Researcher: This nanobody covers a helix and neighbouring loops on xanthine-guanine phosphoribosyltransferase from Nitrobacter hamburgensis.

The target is MTANTTPGKAFPVSWDQFHRDCRALTWRLNETGPFHAVVAITRGGLVPAAIVARELGVRVIDTVCIVSYDHNQKSELKVLKDISDATAKLGGGTGKGLLIVDDLVDTGATARVVRAMIPDAHFAAVYAKPLGKPLVDTFITEVSQDTWIYFPWDLDLAFAPPLRDGAA

The starting binder is QVQLVESGGGLVQAGGSLRLSCAASGRTDEIDVMAWFRRAPGKEREFVAAIFSKERITYYTDSVKGRFTISRDHAKNTVSLQMNSLRPEDTAVYYCAAIFFDSEEGAPQVSWGQGTRVTVSA

The two are predicted to dock like this:
């Protein structure tokens, strides 16, 4: 569903709930480790990665920045920042012992790119939707494809959201 | 259960071109991604380029973008890497990889070729 359609189900997540979900994710990941580094998919992966890395005792945190943009009415993905050479070395070049963290895997488009780049890495997300679920090794909660997840950092960004959502 | 055989490596002068090929055999219908990695002397393997099973989605590491082109021939189960404007820094053993998502163990499965050597002289 796009912003131009009637929204589906709402799934607002408080800071307390998100923290609990990240800790639950950590408990599941503890059975898989140890990990040499955490790789956050920015931006949404930054908050859960910080929690997960702290709880697992992983001191090296790196990022991958992937953006989508429209080109000839098609959505394309571009990798704006890859992991550092130091992080790549910790993963043996193919990501072995690296932990990828994202907040949500929706369609799986971003996940496919990251998994091709570091194919031996473990991929974790806090939430997953059915289309993205096959690309995630560990997650806490599956929500329907038409669910709108409102993450706590997005809910606090506007004091007065626009009264006119596409107003005529 | 996928076997990959690379070919096309060799010695080439800087500025030159080479075309690498990777033939896949076995259970090729389940491959989600065909990719090229390389290992330079004294370094770890690094990602170079990938082509997804939808054939029109490709990704390249920044250092090769605009110079290398990955392509796939589904009928022959072959992936190729056209390497133009080669630099001494491109000297490496190049590996073909077949990546399978949806593993039963919750991790992707990767099959590797044995590699083909590319040497770019100054």

How do they meet?

Modeller: The binder's CDR loops surround target Arg112, Val113, Arg115 and Ala116, while its framework reaches target Thr94 and Pro119. Numbering is sequential along each chain, not an antibody scheme. All structures and effects here are computed predictions, and real binding may differ.

Researcher: What does F52M+V110T do?

Modeller: Phe52 in CDR2 lies against target Arg112, Val113 and Ala116, and Val110 in CDR3 against target Pro119. Predicted affinity rises, so both substitutions carry forward. Met52 keeps only Arg112, and Thr110 grazes target Pro119 and Asp120. These sparser contacts don't explain the gain.

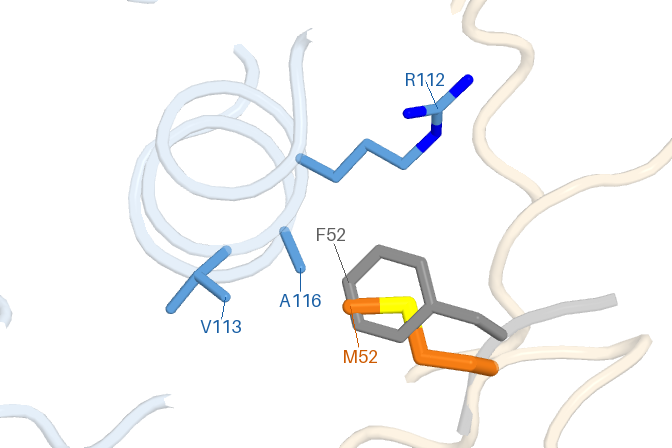
F52M beside target Arg112, Val113 and Ala116, with the old side chain gray, the new one orange and target residues blue. In every panel, a dashed line is a polar contact in that particular model; only those that persist from model to model count as bonds in the text.

Researcher: And adding I99L+P108I?

Modeller: In CDR3, Ile99 touches target Ala116 and Pro119, and Pro108 touches target Arg115. Predicted affinity falls sharply, and the mutant cannot be placed reliably. Altered branching or losing proline's rigidity may reshape the loop.

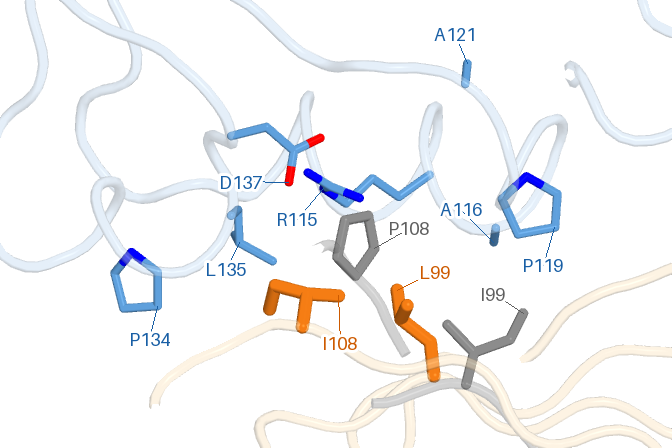
I99L+P108I near target Arg115, Ala116 and Pro119.

Researcher: What about F101L+A107R?

Modeller: Phe101 rests on target Arg112, Arg115 and Leu135, while Ala107 just reaches target Asp137. The calculation strongly disfavors this pair and leaves its position uncertain. Losing the broad aromatic face might matter, but neither substitution is isolated.

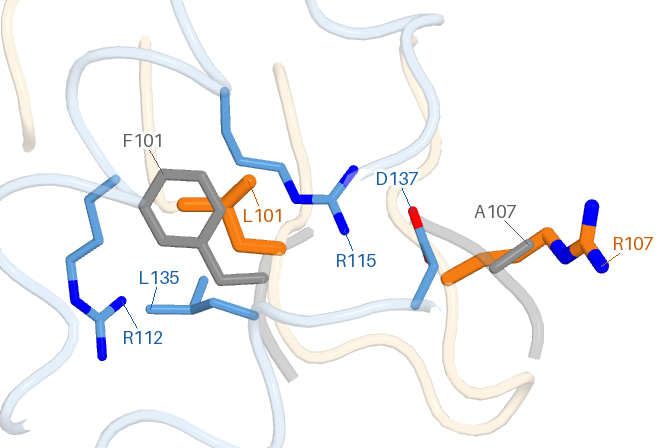
F101L+A107R with target Arg112, Arg115, Leu135 and Asp137.

Researcher: How does M52I+F101E+T110F fare?

Modeller: Met52 and Phe101 both contact target Arg112, and Thr110 skims target Pro119. This is a far poorer predicted binder, with no dependable arrangement. Partly burying glutamate's charge could be one cost.

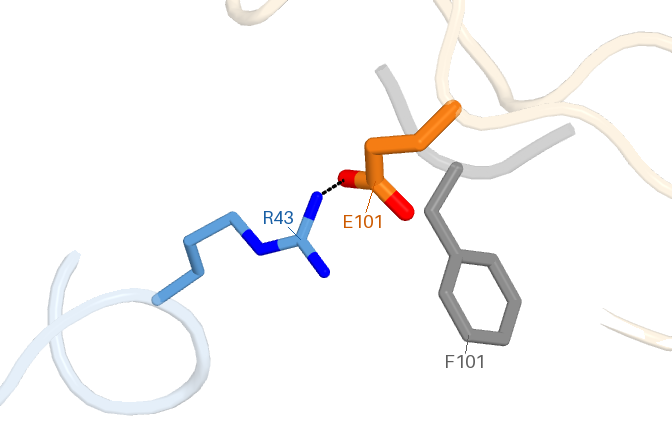
F101E and target Arg43, with the old binder laid onto the new pose.

Researcher: And I99V+F101D+P108M?

Modeller: The original residues together cover the target's helix, Pro119 and Leu135. Predicted affinity is much lower. No trustworthy complex emerges, perhaps because valine and aspartate offer less nonpolar surface.

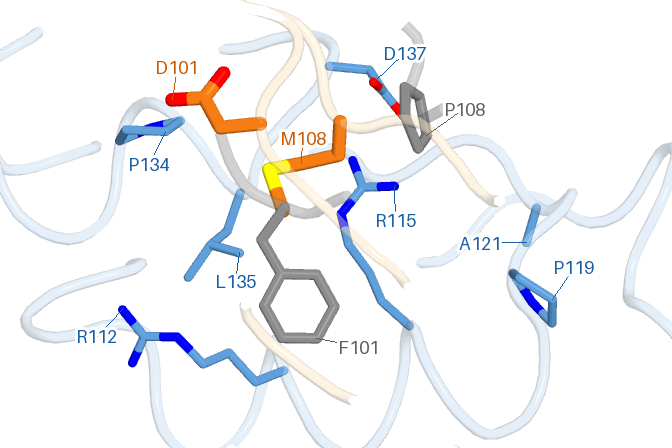
F101D+P108M near target Arg112, Arg115 and Leu135.

Researcher: What happens with P108Y+T110Y?

Modeller: Pro108 leans on target Arg115, and Thr110 brushes target Pro119 and Asp120. Predicted affinity decreases steeply. The placement is unresolved, though two bulky rings might crowd this stretch.

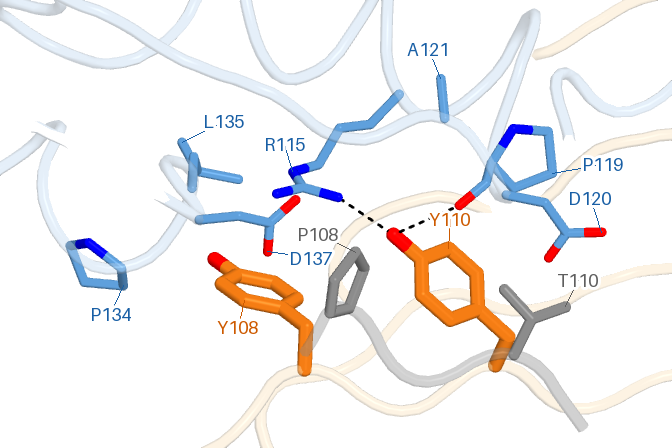
P108Y+T110Y beside target Arg115, Pro119 and Asp120.

Researcher: What about E30L+V33I+A107R?

Modeller: In CDR1, Glu30 has no lasting contact and Val33 touches target Ala116; Ala107 grazes target Asp137. Predicted affinity increases, making this the best design so far. Ile33 spans target Arg112 and Ala116, binder Asp32 gains a salt bridge to Arg112, and binder Tyr59 reaches target Val79. However, binder Ile99 leaves Ala116 and Phe101 leaves Arg112. Leu30 and Arg107 make little or no contact, so the gain plausibly comes from CDR1 engaging Arg112, though no substitution earns sole credit.

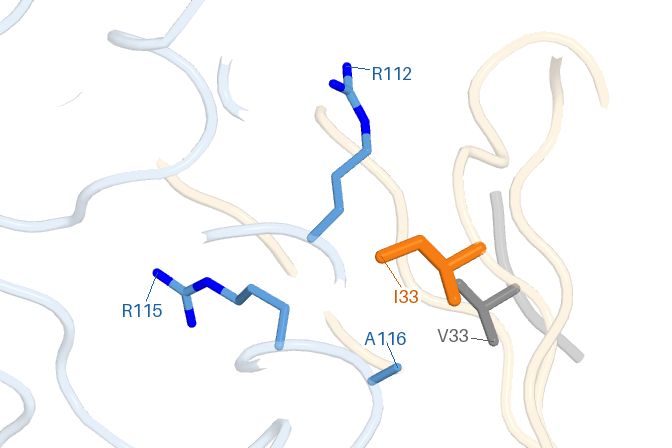
V33I with target Arg112, Arg115 and Ala116.

Researcher: From there, D32F+F101V+P108V?

Modeller: Asp32 holds that salt bridge, Phe101 now meets target Pro134 and Leu135, and Pro108 meets target Arg115 and Leu135. The mutant is heavily disfavored by the calculation and lacks a reliable pose. Phenylalanine cannot pair with arginine's charge, which may contribute.

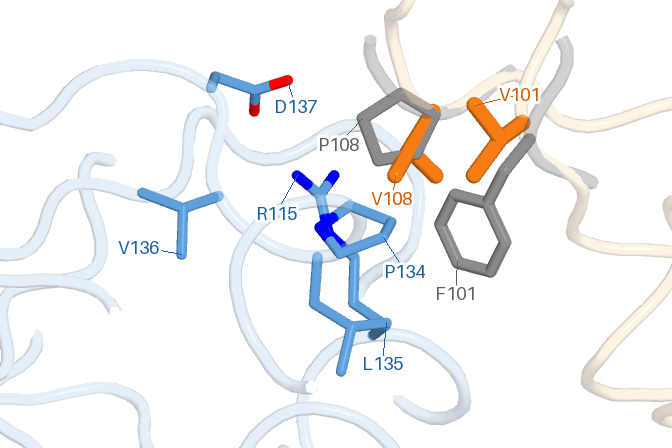
F101V+P108V near target Arg115, Pro134 and Leu135.

Researcher: And I57N+T110G?

Modeller: Ile57 in CDR2 scarcely reaches target Ser75, while Thr110 now rests on target Pro119. Predicted affinity falls a long way, and the geometry becomes uncertain. Glycine offers no side chain for Pro119 and may loosen CDR3.

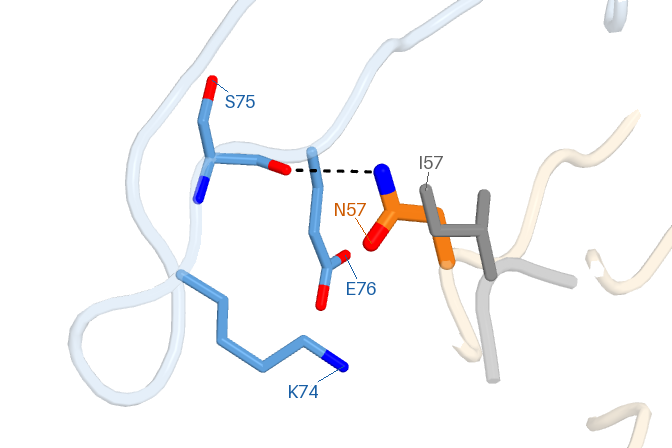
I57N beside target Lys74, Ser75 and Glu76.

Researcher: What does I33L+A35I do?

Modeller: Ile33 contacts target Arg112 and Ala116, and nearby Ala35 just brushes the latter. Predicted affinity is slightly lower. Leu33 keeps Arg112 while Ile35 takes over Ala116. CDR3 gains contacts and CDR2 loses some, suggesting a nearly even trade.

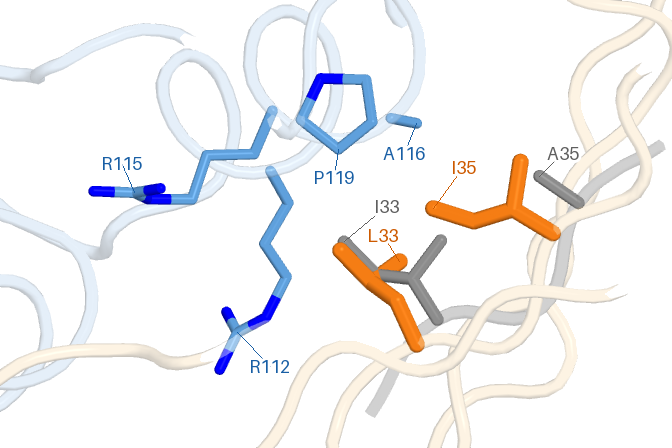
I33L+A35I with target Arg112 and Ala116.

Researcher: How about F101R+P108M?

Modeller: Both old residues touch target Leu135, with Phe101 also on target Pro134 and Pro108 on target Arg115. Predicted affinity is essentially unchanged, so neither substitution is kept. Arg101 retains only Pro134, Met108 spans all three, and binder Arg107 hydrogen-bonds to the backbone of target Asp137. Gains and losses may cancel.

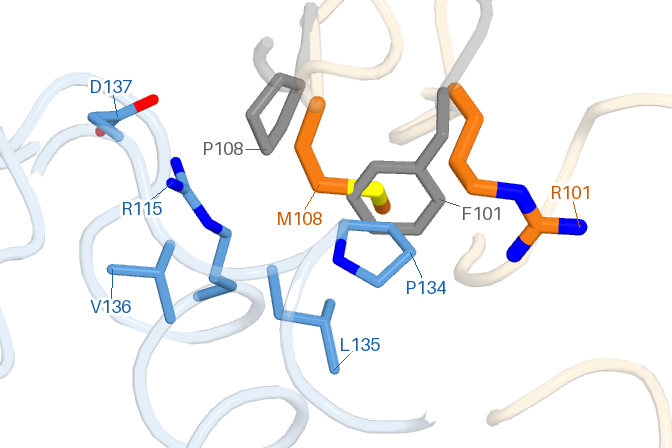
F101R+P108M near target Arg115, Pro134 and Leu135.

Researcher: And R107Y+P108R+T110H?

Modeller: Arg107 grazes target His122 and Asp137, Pro108 sits on target Arg115 and Leu135, and Thr110 on target Pro119. The result is a poorer predicted binder. Arg108 forms a salt bridge with Asp137 and hydrogen bonds to the target backbone, and His110 hydrogen-bonds to target Asp120. But Tyr107 makes no stable contact, packing is lost elsewhere, and Arg108 brings positive charge close to Arg115, which may outweigh those bonds.

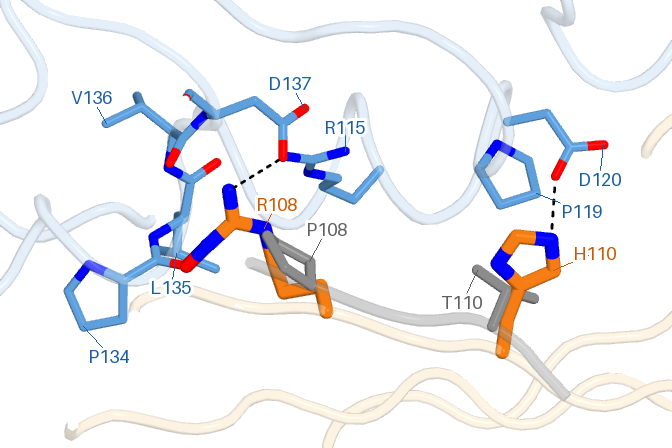
P108R+T110H beside target Arg115, Asp120 and Asp137.

Researcher: What happens with D32Y+M52Q+Y59I?

Modeller: Asp32 pairs with target Arg112, Met52 touches target Arg112 and Val113, and Tyr59 touches target Val79 and Met117. Predicted affinity decreases greatly. Tyr32 lies against Arg112, Gln52 hydrogen-bonds to it, and Ile59 meets Val113. Neutral contacts may replace the charge pair poorly, even though binder Arg107 gains a salt bridge to target Asp137.

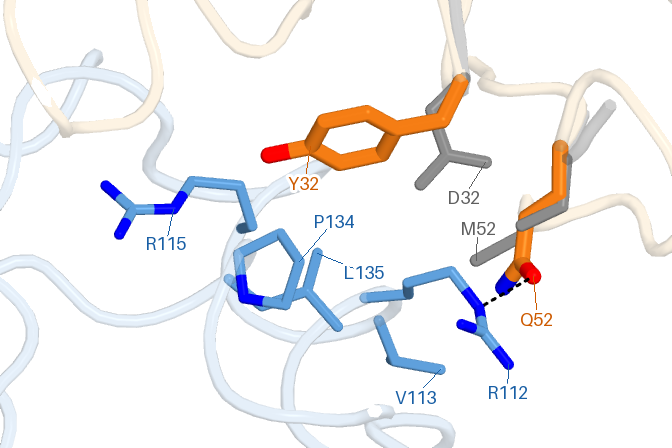
D32Y+M52Q with target Arg112, Val113 and Leu135.

Researcher: What about M52I+P108M?

Modeller: Met52 lies on target Arg112 and Val113, and Pro108 on target Arg115 and Leu135. Predicted affinity is much higher, and both substitutions are kept. Ile52 retains only Arg112, while Met108 adds target Pro134 to proline's contacts. Binder Tyr59 loses target Val79, and Phe101 loses Leu135. Flexible, nonpolar methionine may suit this patch, but the contacts hardly explain so large a gain. Both substitutions also appear in disfavored mutants, so their companions seem to matter.

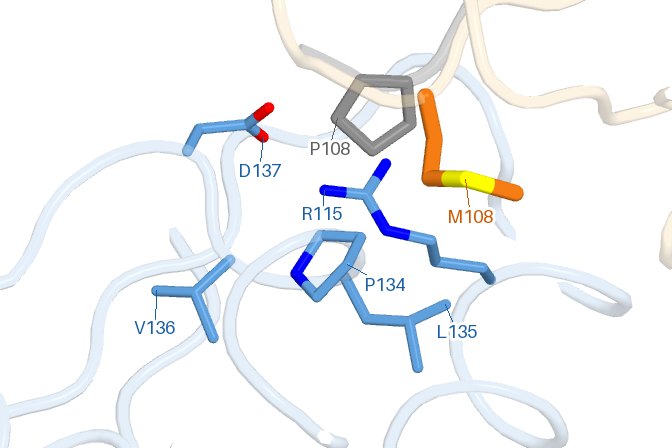
P108M beside target Arg115, Pro134 and Leu135.

Researcher: Which design is best overall?

Modeller: The one carrying E30L+V33I+F52I+A107R+P108M+V110T, a far better predicted binder than the start, with a confidently modelled interface.

Its sequence is QVQLVESGGGLVQAGGSLRLSCAASGRTDLIDIMAWFRRAPGKEREFVAAIISKERITYYTDSVKGRFTISRDHAKNTVSLQMNSLRPEDTAVYYCAAIFFDSEEGRMQTSWGQGTRVTVSA

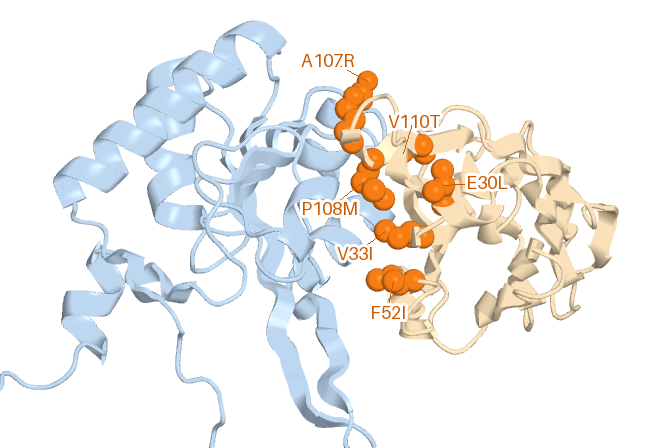
The final complex, with the target pale blue, the binder pale orange and side chains that differ from the start as orange spheres.

Researcher: So what does this target want from a binder?

Modeller: The predictions favor nonpolar packing around a well-placed charge pair. Binder Asp32 supplies the negative charge for target Arg112, flanked by aliphatic Ile33 and Ile52. Binder Met108 stretches across target Arg115, Pro134 and Leu135, and Phe101 also meets Pro134. Binder Ile99 and the small Thr110 cover target Pro119. Framework aromatics Phe37, Phe47 and Trp112, never varied, cover the target from Thr94 to the helix.

The calculation disfavors mutants that remove binder Asp32, put arginine at 108, or place glycine or a ring at 110. It also disfavors those with acidic or smaller aliphatic residues at 101, although arginine there is tolerated alongside Met108. Since all these substitutions come in combinations, each preference is an inference.